The target was a Fido domain-containing protein.

Target sequence: MIWVTVEDVIAVHSRIIKASGGLDGIRDRNSLEAAVNAPLQTFAGFDLFETDLAKIARIGFGLASNHAFLDGNKRIGAMMTQLLLKWNGYVLELKPGELADMFISIANGSAGEHELQAWIIQHLKDFSD

Starting binder sequence: MNMKELLEIVEPKMIKLQKKLEKKFGPPPDEDDPELFDDFILGYVDILTENKKEYEKIIKKLQ

Predicted complex (target, then binder):
Amino acid sequence: MIWVTVEDVIAVHSRIIKASGGLDGIRDRNSLEAAVNAPLQTFAGFDLFETDLAKIARIGFGLASNHAFLDGNKRIGAMMTQLLLKWNGYVLELKPGELADMFISIANGSAGEHELQAWIIQHLKDFSD
Amino acid sequence: MNMKELLEIVEPKMIKLQKKLEKKFGPPPDEDDPELFDDFILGYVDILTENKKEYEKIIKKLQ
């Protein structure tokens, strides 16, 4: 599976801020490292997050909710979710505003990583329902 | 290829995307607009992912 490093995420976040505004910078580097690396954790030689979509939902949720950056946490969460989906061969079908609505729900605490994973599955291009 | 190199390569297309969004949503863009949010993220990801197949071939040759 294609993944990203913490430095990759920092580089993308800095460009998001340059393009769309806000304060550039990291509020909590440990929270950022956890968001990027926790999805790859193993226990007793087994992945804690067993599927591609479970791993991607975990990083998307972690980036959007851990407040690791000063600004742009929703944007970087949505960006990395969509990027990792496409790089790993998953294509979503979305109506205008649906991506924003999902990540607003994560940021305000009304949706978790399991809701994000279910939302991804429901919006996969070939998913009939 | 690393992410910094990719971001440098695609910079002209990212600038073009930003100008397109400013025309569609007005300057300065309303960052709270859900449609602006989606157009920005999806457009940016499309630009970043368009060369994936070419770079996978190059990386495979180096391994």

Every structure and effect on binding here is a computer prediction, not a measurement.

## Design 1: p.Phe37Ile

Under p.Phe37Ile, predicted binding to the target was impaired. Phe37, on the binder's second helix, had nestled among target Lys74, Arg75, Ala78, Leu99 and Ala100, whereas isoleucine reached only Ala100. The smaller, branched side chain probably left this pocket underfilled, and the starting binder remained the parent sequence.

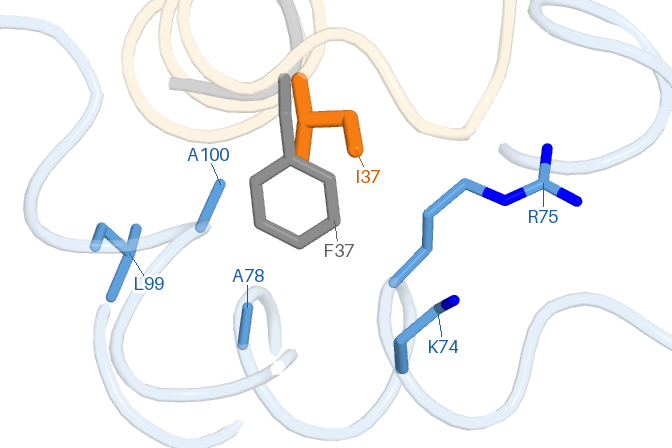
p.Phe37Ile, with the old side chain in gray, the new in orange, and target Lys74, Arg75, Ala78, Leu99 and Ala100 in blue. Dashes in these pictures mark polar contacts in a single prediction; a bond that most other predictions lack is treated as absent in the text.

## Design 2: p.Gln18Asp

When p.Gln18Asp was modeled, the complex was stabilized. On the binder's first helix, glutamine had hydrogen-bonded to the backbone of target Ala19. Aspartate instead formed a salt bridge with target Arg15, which also gained a hydrogen bond to binder Tyr44 and lost one to binder Leu7. A negative charge appeared to suit this arginine, and the replacement joined the parent sequence.

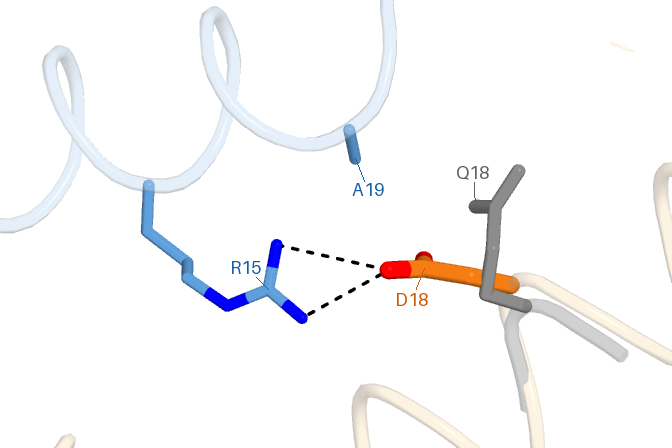
p.Gln18Asp beside target Arg15 and Ala19.

## Design 3: p.Tyr55Phe

Introducing p.Tyr55Phe gave steady predicted binding. Either ring, late in the binder's second helix, rested against target Trp87, suggesting that the hydroxyl added little. The parent sequence kept tyrosine.

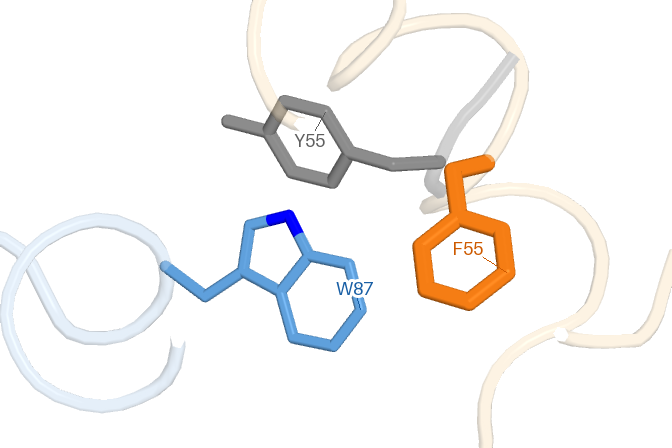
p.Tyr55Phe beside target Trp87.

## Design 4: p.Leu6Ile

With p.Leu6Ile, the complex was expected to form as readily as before. Neither isomer made lasting contact with the target from this first-helix position, and the replacement was set aside.

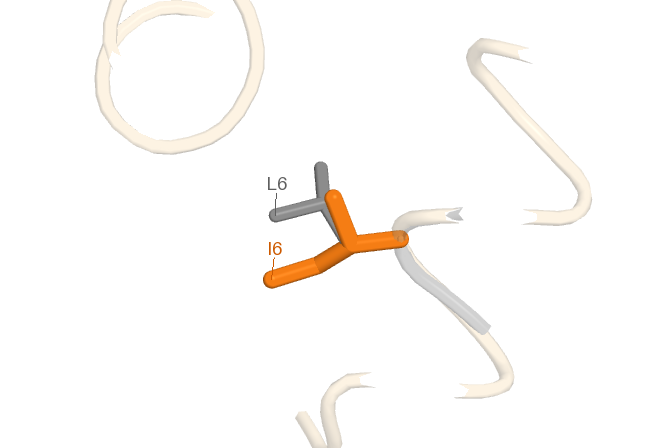
p.Leu6Ile, with no target residue near enough to draw.

## Design 5: Positions 18, 35 and 40

Under p.Asp18Glu, p.Glu35Asp and p.Phe40Tyr, computed binding was impaired. Binder Glu18 kept the salt bridge to target Arg15, while Asp35 gave up only a glancing contact with target Pro96. Tyr40 lost phenylalanine's hold on target Ile16, Ala19 and Arg75. Its hydroxyl may have fitted that largely nonpolar patch poorly, though the effects could not be separated. None was kept.

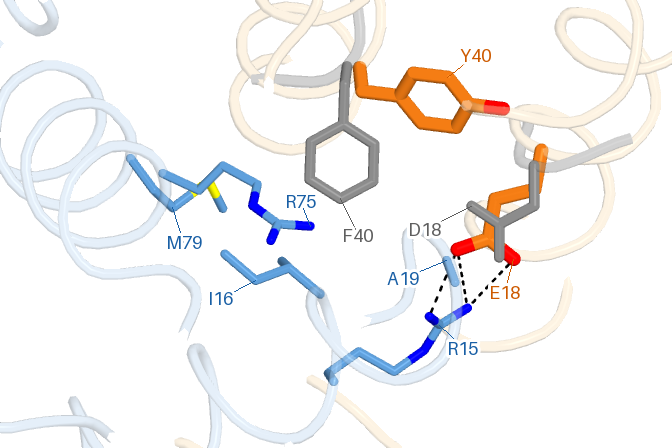
p.Asp18Glu and p.Phe40Tyr with target Arg15, Ile16, Ala19, Arg75 and Met79.

## Design 6: p.Phe40Ile

Modeling p.Phe40Ile destabilized the complex. Where the ring had stretched from the second helix to target Ile16, Ala19 and Arg75, isoleucine merely grazed Ser20. Being hydrophobic was apparently not enough without phenylalanine's shape and reach, so Phe40 stayed.

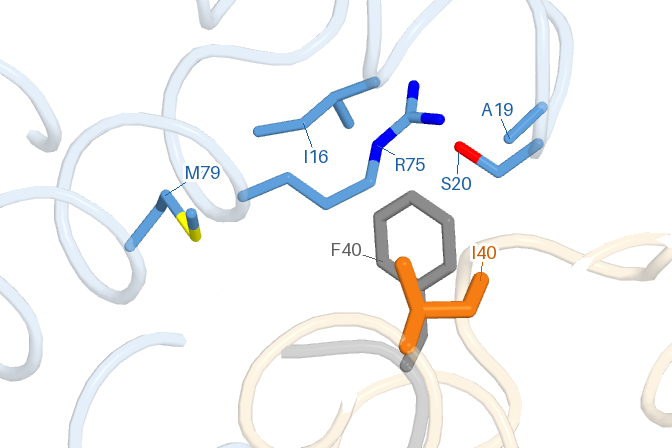
p.Phe40Ile with target Ile16, Ala19, Ser20, Arg75 and Met79.

## Design 7: p.Met14Leu

After p.Met14Leu was introduced, predicted binding held steady. Leucine lay against target Arg15 as methionine had, probably offering similar nonpolar cover from the first helix. The parent sequence was unchanged.

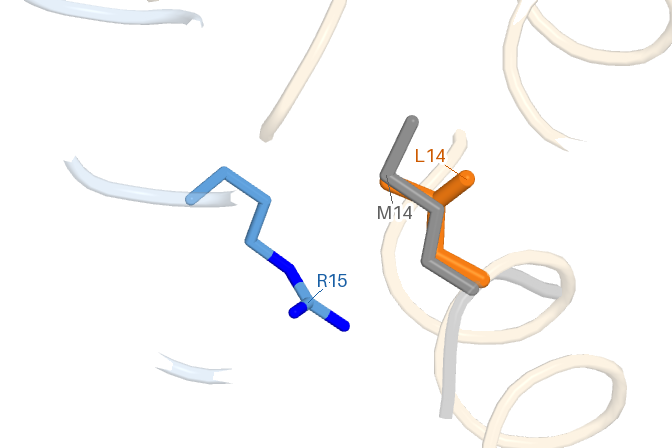
p.Met14Leu next to target Arg15.

## Design 8: p.Phe37Gln

With p.Phe37Gln, the complex was predicted to form less readily. Glutamine only brushed target Arg75 and Ala100 in the pocket phenylalanine had filled, and binder Phe40 and Ile41 lost touch with Arg75. Like isoleucine, this polar side chain seemed a poor substitute for a broad ring, and it was dropped.

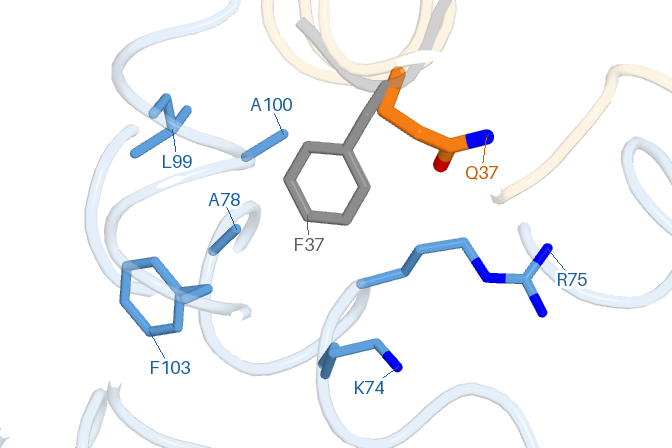
p.Phe37Gln among target Lys74, Arg75, Ala78, Leu99, Ala100 and Phe103.

## Design 9: p.Pro29Phe

Under p.Pro29Phe, predicted binding was improved. Proline, in the loop between the binder's helices, had made no persistent contact, but phenylalanine leaned on target Ser20. Binder Asp32 also gained a salt bridge to target Lys74, and binder Phe40 traded target Arg75 for Ser20. Either the added surface or a loop freed from proline's constraint could have helped. This became the parent sequence.

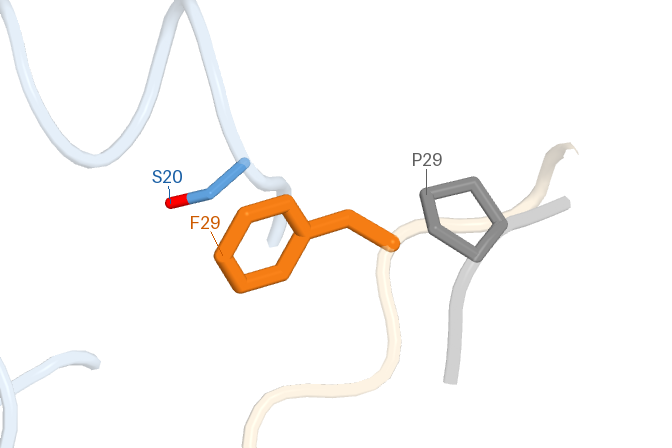
p.Pro29Phe beside target Ser20.

## Design 10: Positions 6, 10 and 51

When p.Leu6Ile, p.Val10Ala and p.Asn51Ala were modeled together, the complex was stabilized. The contacts offered little explanation: positions 10 and 51 had no regular target partner before or after, and Ile6 only skimmed target Trp87, where Leu6 had by now settled. Binder Met1 did gain contact with target Asp8 and Trp87, and alanine's preference for helices may have steadied the binder. All three replacements were carried forward.

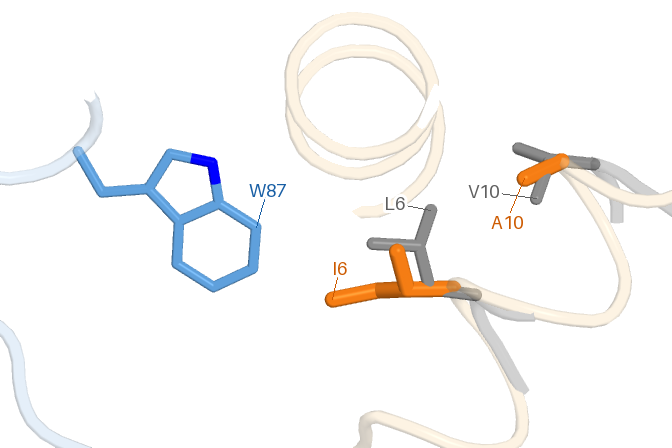
p.Leu6Ile and p.Val10Ala with target Trp87.

## Design 11: Positions 2, 11 and 41

Introducing p.Asn2His, p.Glu11Asp and p.Ile41Trp gave much looser predicted binding. Binder position 2 still grazed target Asp8, while Asp11 kept the salt bridge to target Arg15 but lost target Lys18. Trp41 met target Arg75, Ala78, Met79 and Leu99 as isoleucine had, yet binder Asp38 lost its hydrogen bonds to the backbone of target Glu98 and Leu99. The bulky tryptophan may have pried that region apart, although it was never tested alone. The set was discarded.

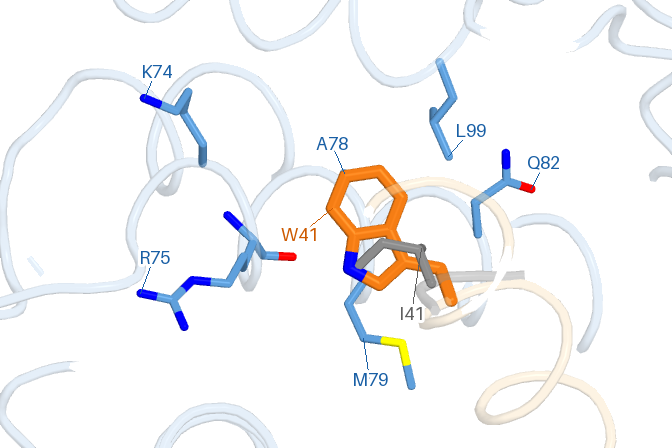
p.Ile41Trp among target Lys74, Arg75, Ala78, Met79, Gln82 and Leu99.

## Design 12: p.Leu7Val

With p.Leu7Val, the complex was expected to form about as readily. Leucine had spanned target Ala11, Val12 and Arg15 from the first helix, while the shorter valine reached only Arg15. The lost packing seemed dispensable, but the parent sequence retained leucine.

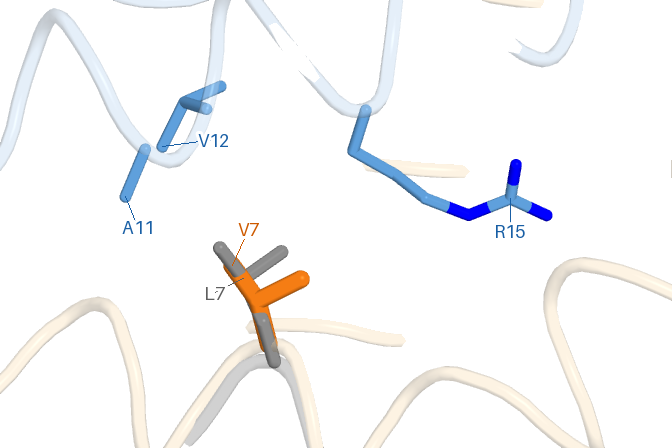
p.Leu7Val facing target Ala11, Val12 and Arg15.

## Design 13: p.Met3Leu

Under p.Met3Leu, computed binding was preserved. At the start of the first helix, the similarly sized leucine reproduced methionine's packing against target Asp8, Val12 and Trp87, and the backbone hydrogen bond to Asp8 survived. It was not adopted.

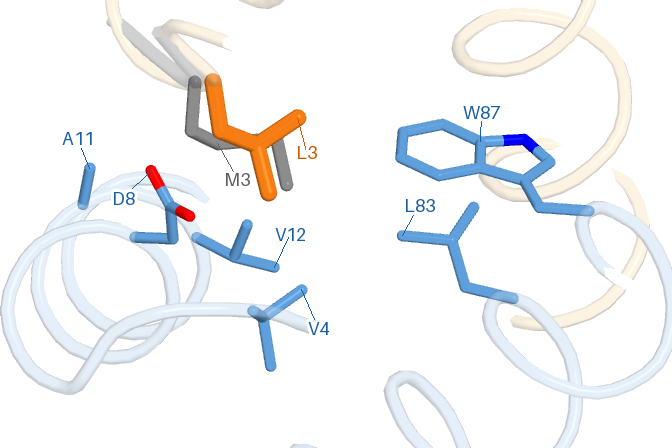
p.Met3Leu with target residues including Asp8, Val12 and Trp87.

## Design 14: p.Met14Tyr

When p.Met14Tyr was modeled, the complex was essentially unaffected. Tyrosine sat against target Arg15 like methionine and leucine before it, suggesting room for varied shapes. Methionine stayed.

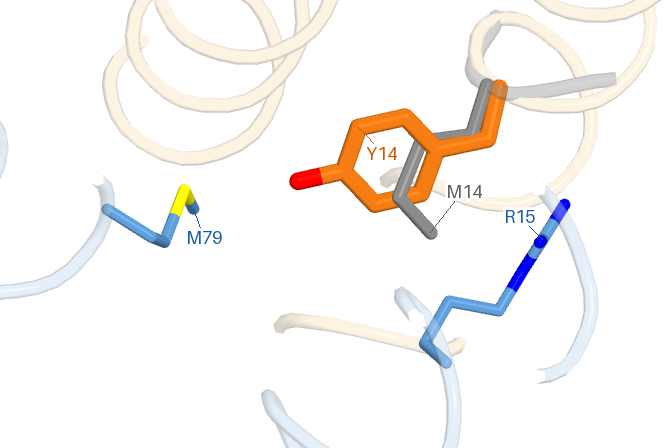
p.Met14Tyr near target Arg15 and Met79.

## Design 15: p.Lys52Phe

Introducing p.Lys52Phe left predicted binding steady. On the second helix, phenylalanine kept lysine's contact with target Trp87 and added target Ile2. The extra nonpolar contact brought no evident benefit, and lysine remained.

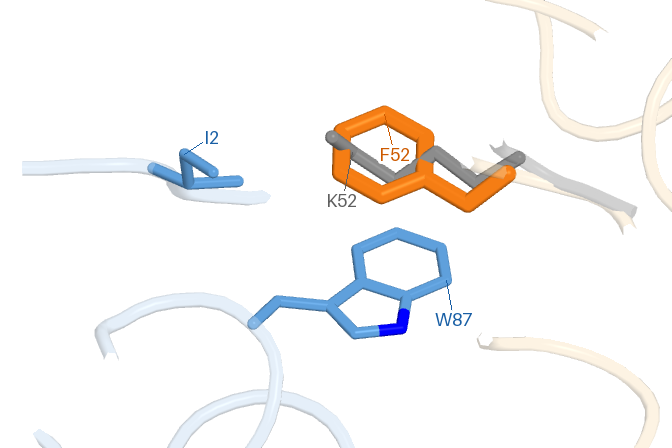
p.Lys52Phe beside target Ile2 and Trp87.

## Design 16: Positions 14, 49 and 52

With p.Met14Leu, p.Thr49Ser and p.Lys52Gln, the complex was predicted to form as readily as before. Binder Leu14 still met target Arg15, and Gln52 still met target Trp87. Ser49 lost threonine's packing against that tryptophan but kept the hydrogen bond to it and the contact with target Lys86, so a small hydroxyl side chain may have sufficed. The parent sequence stood.

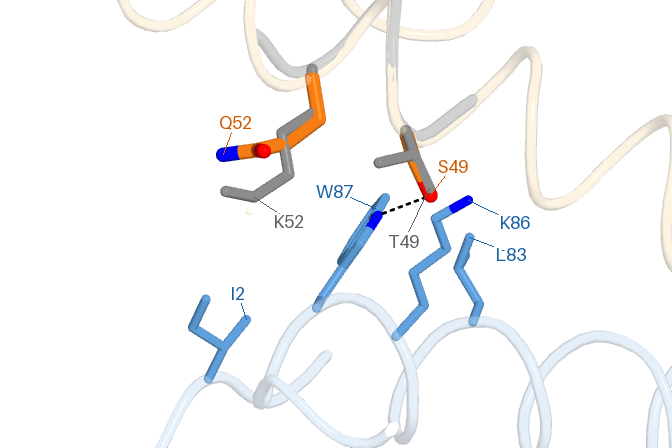
p.Thr49Ser and p.Lys52Gln with target Ile2, Leu83, Lys86 and Trp87.

## Design 17: Positions 18, 34 and 44

Under p.Asp18Glu, p.Pro34Lys and p.Tyr44Phe, predicted binding was preserved. Binder Glu18 stayed paired with target Arg15. Lys34 formed a salt bridge with target Asp101, where proline had only skirted the surface. Phe44 lost the hydrogen bond to target Arg15 but packed against Val12, Arg15 and Ile16 as well as Met79. Gains and losses may have canceled, and none of the replacements was kept.

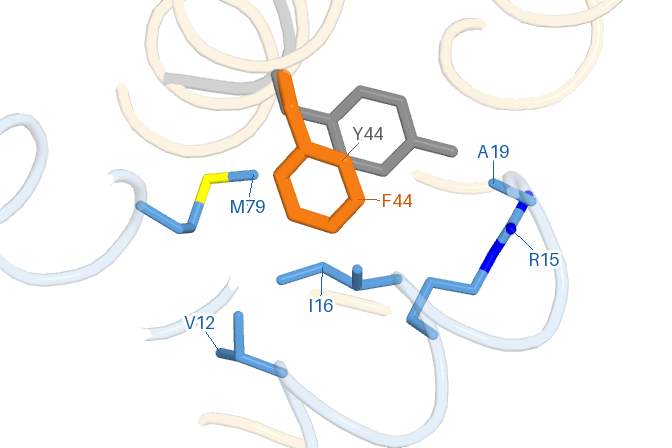
p.Tyr44Phe among target Val12, Arg15, Ile16, Ala19 and Met79.

## Design 18: Positions 11, 42 and 52

Modeling p.Glu11Asp, p.Leu42Lys and p.Lys52Gln left the complex largely unaffected. Binder Asp11 again lost target Lys18, Lys42 gave up leucine's contacts with target Gln82 and Leu99, and Gln52 stayed against target Trp87. This tolerance suggested that p.Glu11Asp alone had not caused the large drop in design 11. The parent sequence was retained.

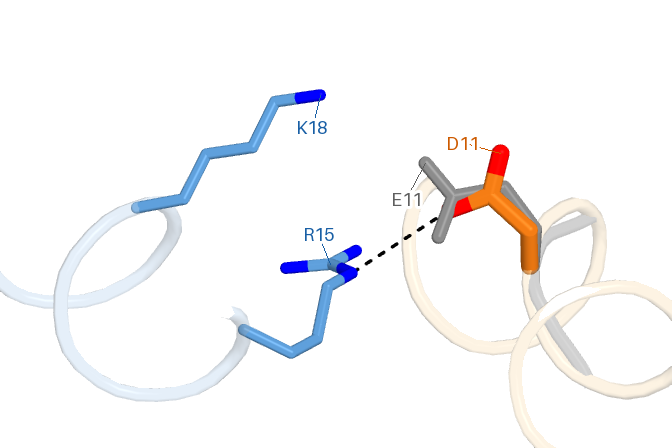
p.Glu11Asp facing target Arg15 and Lys18.

## Design 19: p.Val45Glu

After p.Val45Glu was introduced, computed binding stayed level. Midway along the second helix, glutamate kept valine's packing against target Gln82, Leu83 and Lys86, adding a hydrogen bond to Gln82 and a salt bridge to Lys86. The cost of drawing a charge out of water may have offset these, and valine stayed.

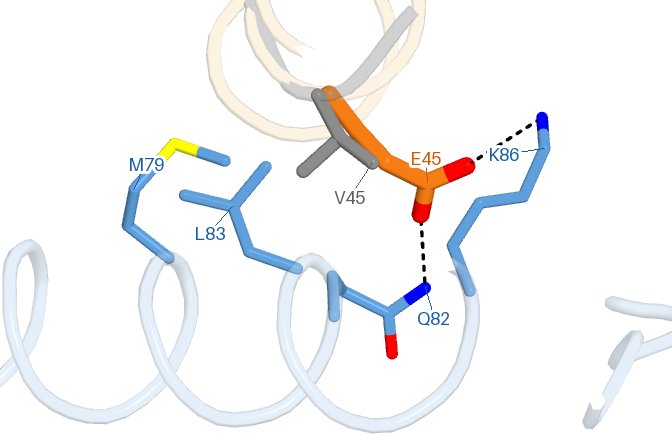
p.Val45Glu with target Met79, Gln82, Leu83 and Lys86.

## What this target wants

Design 10 ranked best, with far better predicted binding than the start. It carried p.Leu6Ile, p.Val10Ala, p.Gln18Asp, p.Pro29Phe and p.Asn51Ala.

Final binder sequence: MNMKEILEIAEPKMIKLDKKLEKKFGPPFDEDDPELFDDFILGYVDILTEAKKEYEKIIKKLQ

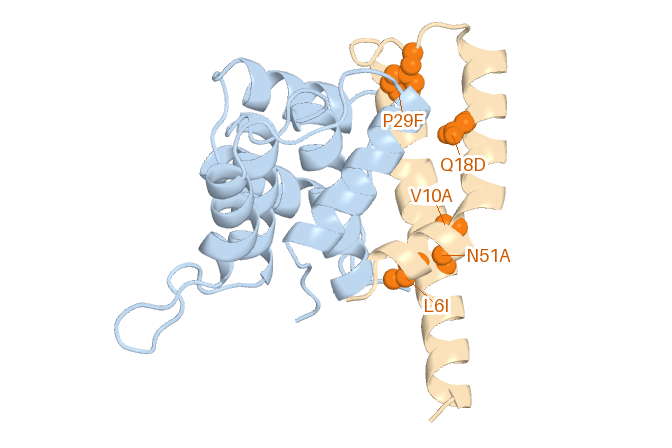
The final complex, with the target pale blue, the binder pale orange and side chains that differ from the start as orange spheres.

The predictions favored a hydrophobic face on the binder's second helix: Phe37 in the pocket around target Ala78 and Leu99, Phe40 against target Ile16 and Ala19, and Ile41 beside target Met79. Nearby, binder Asp38 hydrogen-bonded to the target backbone from Gly97 to Ala100, though it was never varied.

They also favored an acidic side chain at binder position 18 facing target Arg15, phenylalanine at loop position 29, and Ile6, Ala10 and Ala51 as a group. Binder positions 3, 7, 14, 45, 52 and 55 tolerated the replacements tried, and extra contacts there brought no clear predicted gain.

The replacements to avoid were isoleucine or glutamine for Phe37 and isoleucine for Phe40. Tyrosine at position 40 and tryptophan at position 41 also looked unfavorable, although each appeared only alongside other changes.